Engineer: The target is a DnaK suppressor-like protein from Desulfuromonas, possibly just one domain of it. Our binder is a nanobody, and both chains are numbered sequentially, with no antibody scheme.

Target sequence: MNKSQRQRIKRRIEAQLTCFERQARQGQLSRGDLLRSFRLRSALARVDSESFGRCLRCEQPLNFDLLQNHPERMICGECLNRS

Starting nanobody: QVQLQESGGGLVQAGGSLRLSCAASGSIFRISVMGWYRQAPGKQRELLASINIAGDTLYADSVKDRFTISRDNAKNTVYLQINSLKPEDTAVYYCNSLRETPLGTLYDYWGQGTQVTVSS

Modelled complex:
């Protein structure tokens, strides 16, 4: 994943965190979005790293379109489907 | 089965402090996001504070700077230190345990709650 792609993902993470943090400050963040907010904070801390965007189980690159919509993802679809 | 047991509530004068505890039974505490909520009569349950397995925290503005969440993974216990209490803090306080499986399924559990009553 190149630097330009990581910067697009970084901006999406920042925008989504702004929204979730506002809801949390109001005491109104849903439980699903609470989990996502913690994952997005972790993703933001990692987004400039060379290791960002690799599956934790198989180390293959995650899909860029997936990461644009779900930058918190750390496991690829194939590894999720393995039982 | 995960069970959550809150303790530490009670009656306290305005300006006082309490330390709420939530002891978790079961094996999943160390993989769960823990949270404290409260519900006053006639009001919706509101999120106060949450802490993930790494110790990162999140607070509502209504309690920021007065309440502190912490966790002790060795004791499977989460705490809420509640300082500078006001009558408006009177509510039932609930502990919540929340995790997500890799497939996206949410598991959440709630304690039975502990009453905090703040007198003027």
């Amino acid at each position: 994943m190149n630097k330009s792609q990581r910067q697009r993902i970084k901006r999406r993470i920042e925008a989504q965190l702004t929204c979730f943090e506002r809801q949390a400050r109001q005491g109104q963040l849903s439980r699903g979005d609470l989990l996502r907010s913690f994952r997005l904070r972790s993703a933001l801390a990692r987004v400039d790293s060379e290791s960002f965007g690799r599956c934790l189980r198989c180390e293959q690159p995650l899909n860029f379109d997936l990461l644009q919509n779900h930058p918190e993802r750390m496991i690829c679809g194939e590894c999720l489907n393995r039982s | 089965q995960v069970q959550l047991q809150e303790s530490g509530g009670g009656l306290v004068q305005a300006g006082g402090s309490l330390r709420l505890s939530c002891a978790a039974s079961g094996s999943i505490f160390r993989i769960s996001v823990m949270g404290w909520y409260r519900q006053a009569p006639g009001k919706q349950r509101e999120l106060l504070a949450s802490i993930n397995i790494a110790g990162d925290t999140l607070y509502a503005d209504s309690v920021k700077d007065r309440f502190t969440i912490s966790r002790d993974n060795a004791k499977n216990t989460v705490y809420l230190q509640i300082n500078s209490l006001k009558p408006e803090d009177t509510a039932v306080y609930y502990c919540n345990s929340l995790r997500e499986t890799p497939l996206g399924t949410l598991y959440d559990y709630w304690g039975q709650g502990t009453q905090v009553t703040v007198s003027s």

Where is the site?

Analyst: On a mostly helical surface, where target Leu34, Leu35 and Phe38 lie among Arg25, Arg31, Arg39 and Arg41. Every structure and outcome here is a computed prediction, unconfirmed by experiment.

Engineer: One variant combines p.Ser50Arg and p.Thr57Ser in CDR2 with p.Leu98Val and p.Glu100Gly in CDR3. The original residues meet target Leu34 and Phe38, Arg41, Arg31 and Leu35, and Arg39, respectively. It and the starting sequence are predicted to bind about equally: true or false?

Analyst: False; predicted binding is far worse, with no reliable pose. Arginine may crowd the hydrophobic patch, but any of the four could contribute.

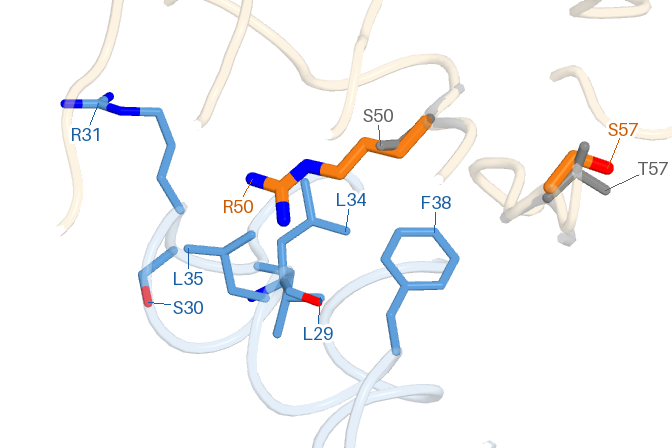
Binder p.Ser50Arg and p.Thr57Ser on the earlier pose near target Leu34 and Phe38, with old side chains gray, new ones orange and target residues blue. Throughout, dashed lines are the polar contacts of just the one model drawn; the text follows the consensus of the predictions, so the two can differ.

Engineer: Are p.Ser50Gly, p.Asn52Gly, p.Leu58Ile and p.Leu103Arg expected to strengthen binding? The three CDR2 residues all touch target Phe38, and Leu103 in CDR3 touches target Leu80.

Analyst: Yes, predicted binding improves, and this becomes the parent sequence, the one we build on. Ile58 adds target Glu21, Arg103 grazes target Leu80 and Asn81, and binder Val33, Tyr37 and Leu47 gain contacts. The glycines may let the helix settle closer, though credit is shared.

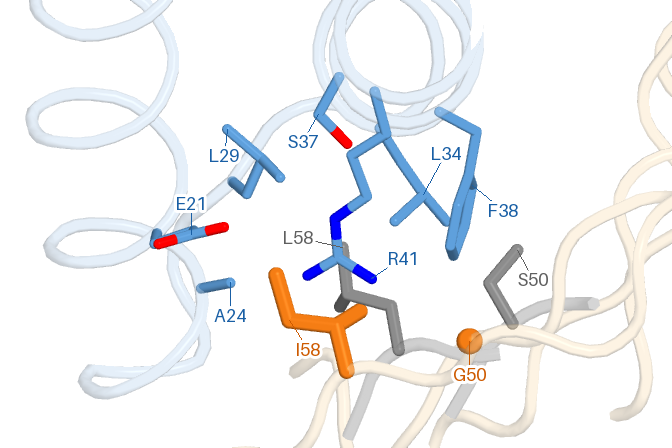
Binder p.Leu58Ile and p.Ser50Gly with target Glu21, Ala24, Leu34 and Phe38.

Engineer: Do p.Gly50Leu, p.Ile58Ser, p.Tyr59Phe and p.Glu100Gln represent an improvement? Gly50 and Tyr59 only skim the target, Ile58 rests on target Ala24 and Phe38, and Glu100 pairs with target Arg39.

Analyst: No, a large predicted regression, without a dependable pose. Added bulk at 50, lost packing at 58 and the missing charge at 100 are all suspects.

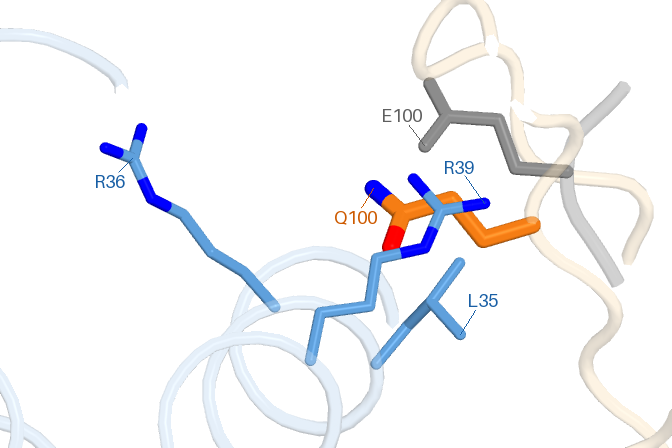
Binder p.Glu100Gln on the earlier pose, beside target Leu35, Arg36 and Arg39.

Engineer: Could p.Glu100Lys alone boost predicted binding? Glu100 makes both a salt bridge and a backbone hydrogen bond with target Arg39.

Analyst: No, it is predicted to reduce binding greatly. The pose shifts, putting Lys100 against target Thr18 and Glu21, near the like-charged Arg22, and binder Thr57 loses target Arg41. Losing the Arg39 pairing may unseat the nanobody in this setting.

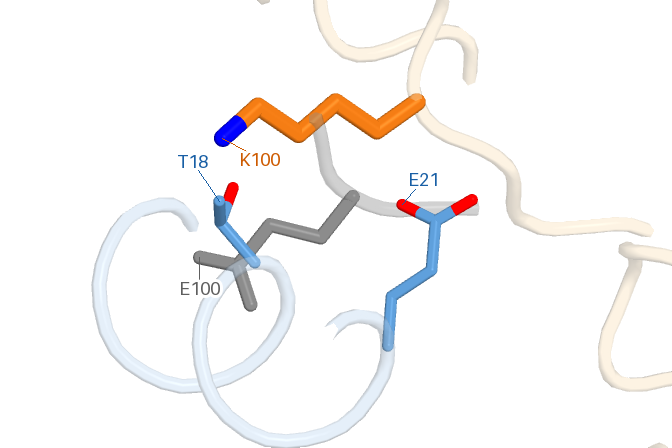
Binder p.Glu100Lys with target Thr18 and Glu21, the old binder laid onto the new pose.

Engineer: Take p.Val33Ile, p.Gly52Leu, p.Thr57Gly and p.Arg103Ala. Val33 in CDR1 covers target Leu34, Leu35 and Phe38, Thr57 bonds to target Arg41, and the others touch lightly. True or false: modelled binding stays about equal?

Analyst: False; it is predicted to be much worse, and no convincing pose emerges. Two larger side chains near target Phe38 may overfill the space.

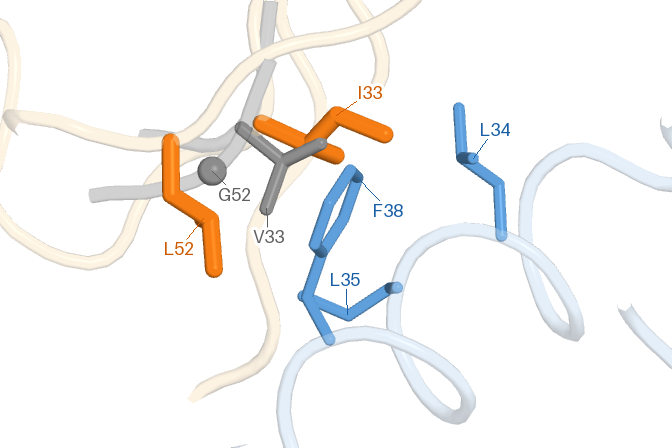
Binder p.Val33Ile and p.Gly52Leu on the earlier pose, with target Leu34, Leu35 and Phe38.

Engineer: Are p.Val33Leu, p.Asn96Met, p.Arg103Ser and p.Leu106Thr likely to help? Val33 sits on that hydrophobic patch, Asn96 touches target Arg31, and the other two graze target Leu80 and Leu35, respectively.

Analyst: No, they are expected to weaken binding severely, leaving no trustworthy pose. Leucine may fit the patch less well than valine, but it isn't tested alone.

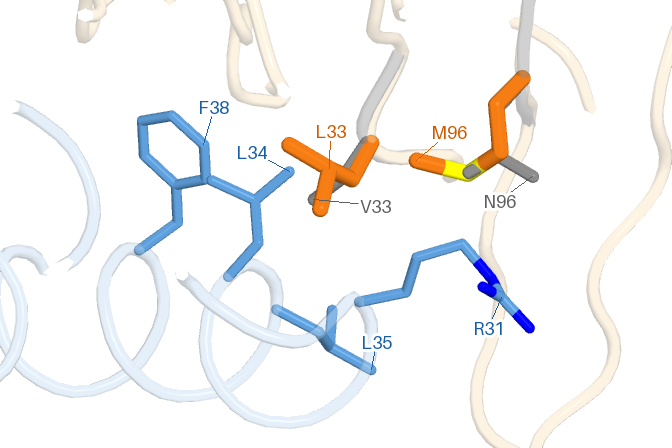
Binder p.Val33Leu and p.Asn96Met on the earlier pose, near target Arg31, Leu34 and Phe38.

Engineer: Is p.Gly52Asn, restoring the starting residue, an improvement? Gly52 hardly reaches target Phe38.

Analyst: No, a predicted regression. Asn52 does lean on Phe38, but binder Asp56 loses its salt bridge to target Arg41, Leu47 loses target Ala24, and Ile58 loses target Glu21. A side chain here seems to hold the surfaces apart, costing more than it adds.

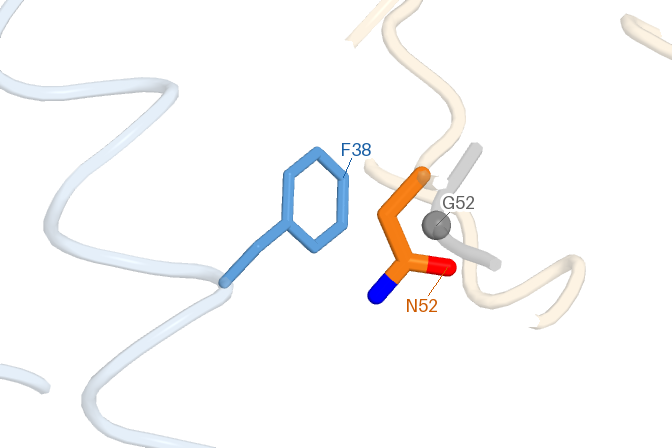
Binder p.Gly52Asn beside target Phe38.

Engineer: Could p.Gly52Phe, p.Asp56Asn, p.Leu106Pro and p.Asp108Asn boost computed binding? The aspartates pair with target Arg41 and Arg31, respectively, while the others make glancing contacts.

Analyst: No, predicted binding falls sharply, and the pose is unresolved. Amides cannot form those salt bridges, and a ring at 52 may crowd target Phe38.

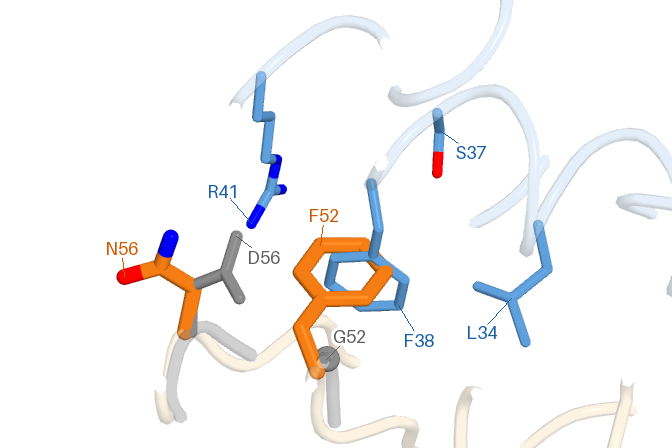
Binder p.Asp56Asn and p.Gly52Phe on the earlier pose, with target Phe38 and Arg41.

Engineer: Consider p.Gly50Ala, p.Ile51Phe, p.Asn96Asp and p.Glu100Arg. The first two positions brush target Phe38, and the others contact target Arg31 and Arg39. True or false: this and the parent sequence are expected to bind about equally?

Analyst: True, the predictions are about level. Ala50 meets target Leu34 and Phe38, Asp96 only grazes target Arg31, and Arg100 trades target Arg39 for Leu35. So the Arg39 salt bridge isn't indispensable. Arginine may suit better than lysine, or the other mutations may compensate. The parent sequence stays.

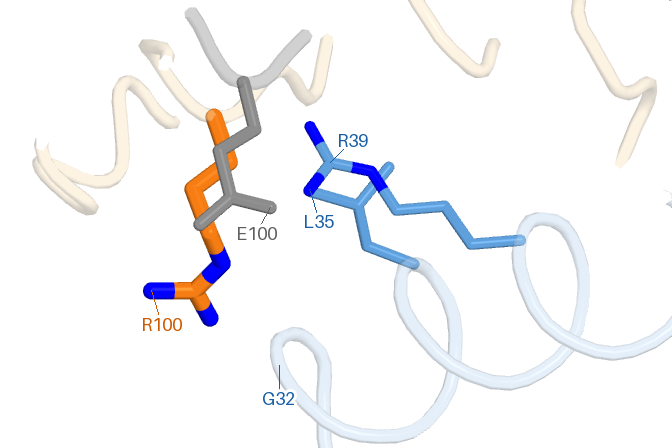
Binder p.Glu100Arg with target Gly32, Leu35 and Arg39.

Engineer: Are p.Gly52Asn, p.Ile58Val, p.Tyr59Phe and p.Arg103Tyr expected to strengthen binding? Ile58 spans target Glu21, Ala24 and Phe38; the others touch only lightly.

Analyst: No, they are predicted to weaken it greatly. Tyr103 bonds to the backbone of target Ser83, but Val58 keeps only Phe38, and binder Asp56 again loses its salt bridge. Reduced packing at 58 may compound the cost of Asn52.

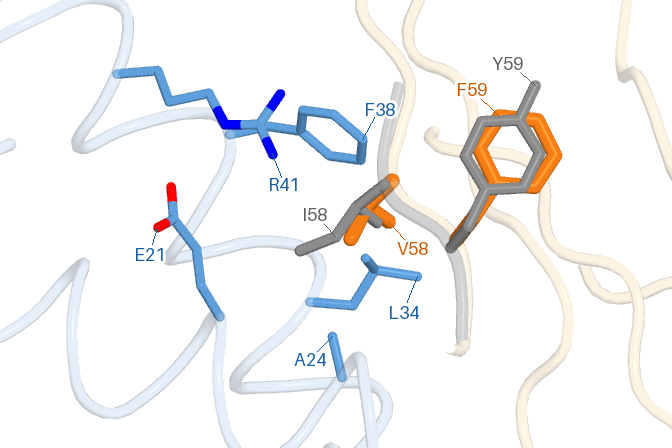
Binder p.Ile58Val and p.Tyr59Phe with target Glu21, Ala24 and Phe38.

Engineer: Do p.Gly50Lys, p.Ile51Asp, p.Asp56Tyr and p.Ile58Phe improve things? All four positions border target Phe38, and Asp56 also pairs with target Arg41.

Analyst: No, a large predicted regression, with no credible pose. Charge and bulk beside a hydrophobic patch plausibly disrupt it, as might losing the salt bridge.

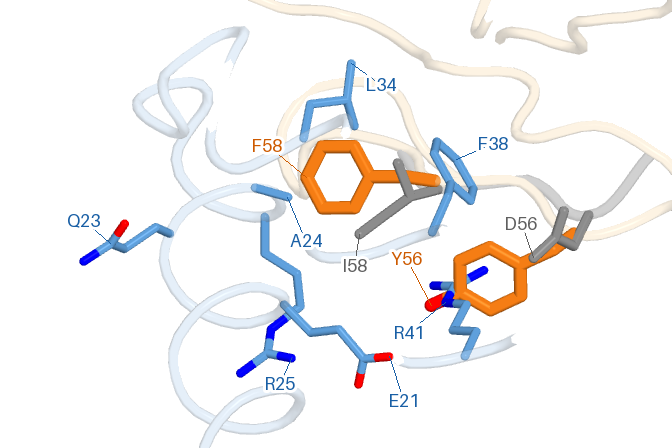
Binder p.Asp56Tyr and p.Ile58Phe on the earlier pose, near target Ala24, Phe38 and Arg41.

Engineer: Could p.Gly50Ala alone boost modelled binding? Gly50 just skims target Leu34 and Phe38.

Analyst: No, predicted binding stays level, and we keep glycine. The methyl group contacts both residues, but binder Val33 loses target Leu34, and Ile58 swaps target Glu21 and Ala24 for Arg41. Gains and losses appear to cancel.

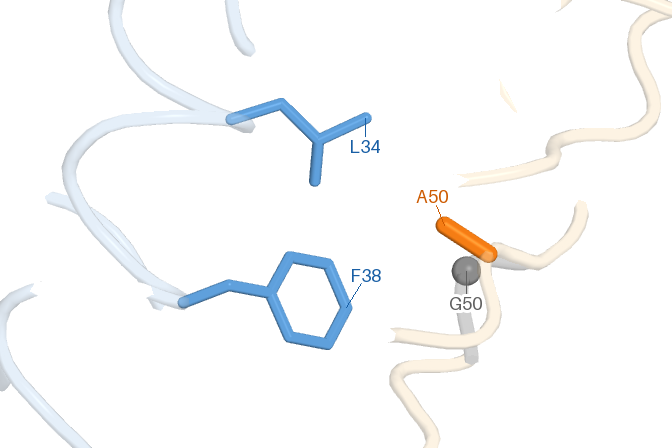
Binder p.Gly50Ala with target Leu34 and Phe38.

Engineer: In CDR3, p.Leu106Arg replaces a residue that grazes target Leu35. True or false: computed binding stays about equal?

Analyst: False; predicted binding is better, and this becomes the parent sequence. Arg106 only brushes target Gly32, so the contacts don't explain the gain.

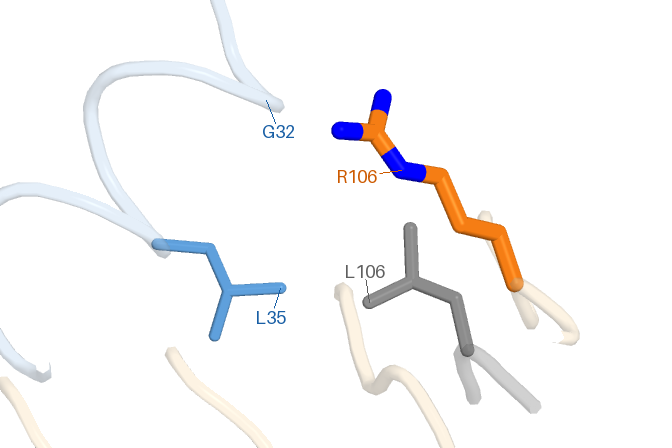
Binder p.Leu106Arg near target Gly32 and Leu35.

Engineer: Are p.Val33Ala, p.Ile51Val, p.Ile58Val and p.Arg103Ser likely to help? Val33 and Ile58 flank target Phe38, Ile51 grazes it, and Arg103 now bonds to the backbone of target Leu80.

Analyst: No, they are expected to weaken binding. Ala33 and Val58 retain only Phe38, and Ser103 makes no stable contact. The shorter side chains seem unable to cover the same surface.

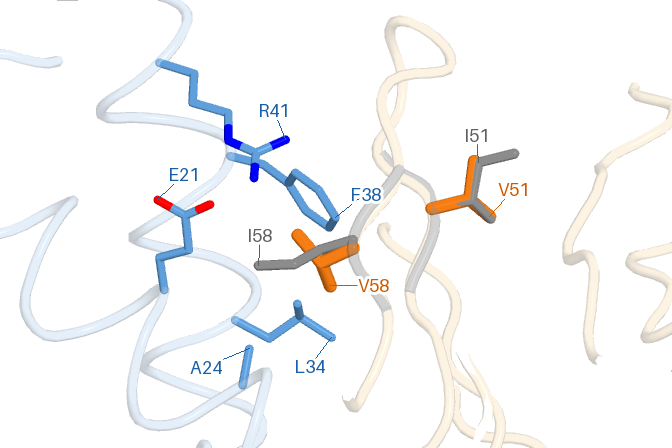
Binder p.Ile58Val and p.Ile51Val with target Glu21, Ala24 and Phe38.

Engineer: Do p.Ile51Ser, p.Gly52Arg, p.Thr57Lys and p.Asp108Asn represent an improvement? The first two positions skim target Phe38, Thr57 bonds to target Arg41, and Asp108 pairs with target Arg31.

Analyst: No, predicted binding is far worse, and the placement is uncertain. Bulk at 52 and a more positive surface facing the target's arginines could both hurt.

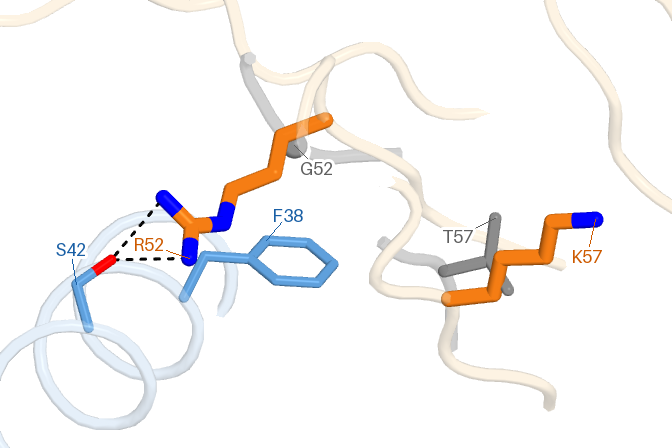
Binder p.Gly52Arg and p.Thr57Lys near target Phe38 and Ser42.

Engineer: Could p.Met34Phe, p.Leu98Ile, p.Arg99Tyr and p.Thr101Asp boost predicted binding? Leu98 lies against target Arg31 and Leu35, Arg99 brushes Leu35, and binder Met34 and Thr101 make no lasting contact.

Analyst: Yes, they are predicted to, and all four enter the parent sequence. Ile98 keeps both partners, Tyr99 grazes target Leu35 and Arg39, and binder Phe34 grazes target Leu34. Contacts change little, so a less positive CDR3 or a better-shaped loop are only guesses.

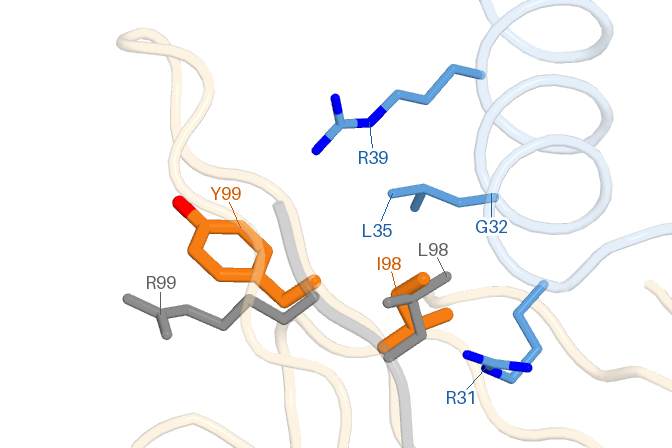
Binder p.Leu98Ile and p.Arg99Tyr with target Arg31, Leu35 and Arg39.

Engineer: With p.Asn96Ile, we replace a residue resting against target Arg31. True or false: modelled binding stays about equal?

Analyst: False; predicted binding is worse. Ile96 still touches Arg31, while binder Leu47 trades target Leu34 for Leu29, whose backbone now bonds to binder Tyr37. A polar residue may suit the arginine better, consistent with Asp96 being tolerated earlier.

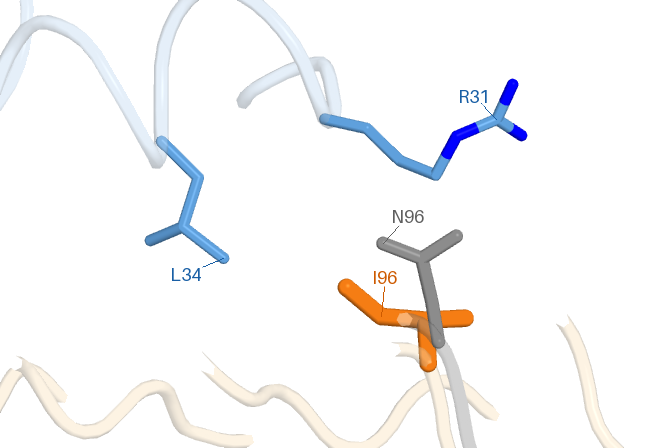
Binder p.Asn96Ile with target Arg31 and Leu34.

Engineer: Are p.Gly35Leu, p.Thr57Val, p.Arg103Phe and p.Asp108Glu expected to strengthen binding? Binder Gly35 skims target Leu34, Thr57 bonds to target Arg41, Arg103 to target Leu80 and Ser83, and Asp108 pairs with target Arg31.

Analyst: No, they are predicted to weaken it drastically, with no firm pose. Phenylalanine cannot donate arginine's side-chain hydrogen bonds, and leucine may crowd target Leu34, but neither is isolated.

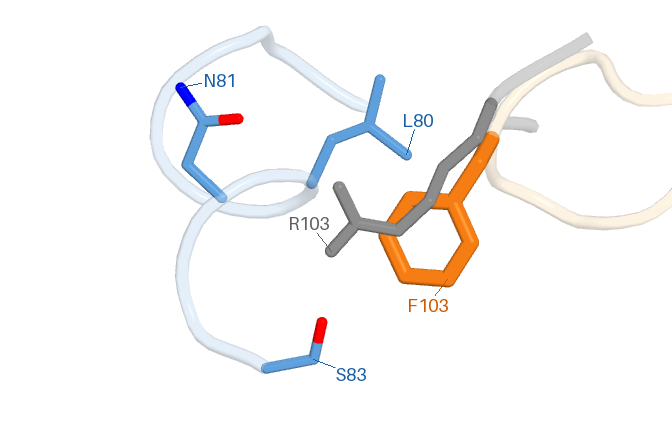
Binder p.Arg103Phe on the earlier pose, with target Leu80, Asn81 and Ser83.

Engineer: Which design is best overall?

Analyst: The one carrying p.Met34Phe, p.Ser50Gly, p.Asn52Gly, p.Leu58Ile, p.Leu98Ile, p.Arg99Tyr, p.Thr101Asp, p.Leu103Arg and p.Leu106Arg. It is predicted to bind far better than the start, with a confidently modelled interface.

Final sequence: QVQLQESGGGLVQAGGSLRLSCAASGSIFRISVFGWYRQAPGKQRELLAGIGIAGDTIYADSVKDRFTISRDNAKNTVYLQINSLKPEDTAVYYCNSIYEDPRGTRYDYWGQGTQVTVSS

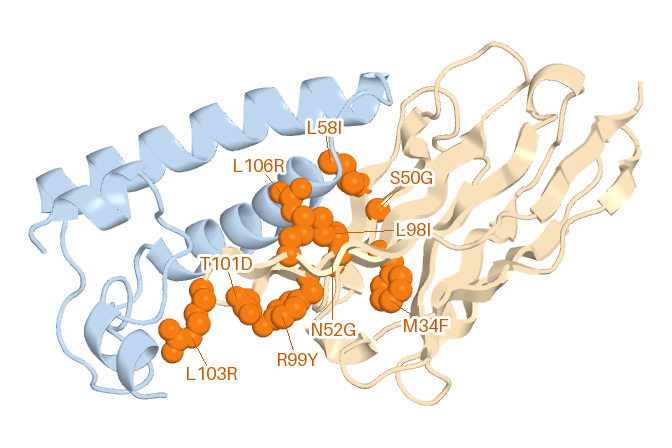
The final complex, target pale blue and binder pale orange, with side chains that differ from the start as orange spheres.

Engineer: So what does this target want from a binder?

Analyst: The predictions favor medium-sized aliphatic residues, binder Val33, Leu47, Ile58 and Ile98, around target Ala24, Leu34, Leu35 and Phe38. They also favor leaving room, with glycine at 52 and glycine or alanine at 50.

Around that core, binder Asp56, Glu100 and Asp108 pair with target Arg41, Arg39 and Arg31, and backbone bonds from Leu47, Thr57 and Asp61 secure the pose. Binder Tyr37, Asn96 and Trp110 also surround Arg31. Arg103 bonds to the target's tail, and arginine at 106 helps for unclear reasons.

The predictions argue against Asn52, Ile96 and Lys100, each unfavorable alone. Bulk at 50 or 52, shorter residues at 33 or 58, and replacing Asp56 or Asp108 also look risky, though that evidence comes from combined mutations.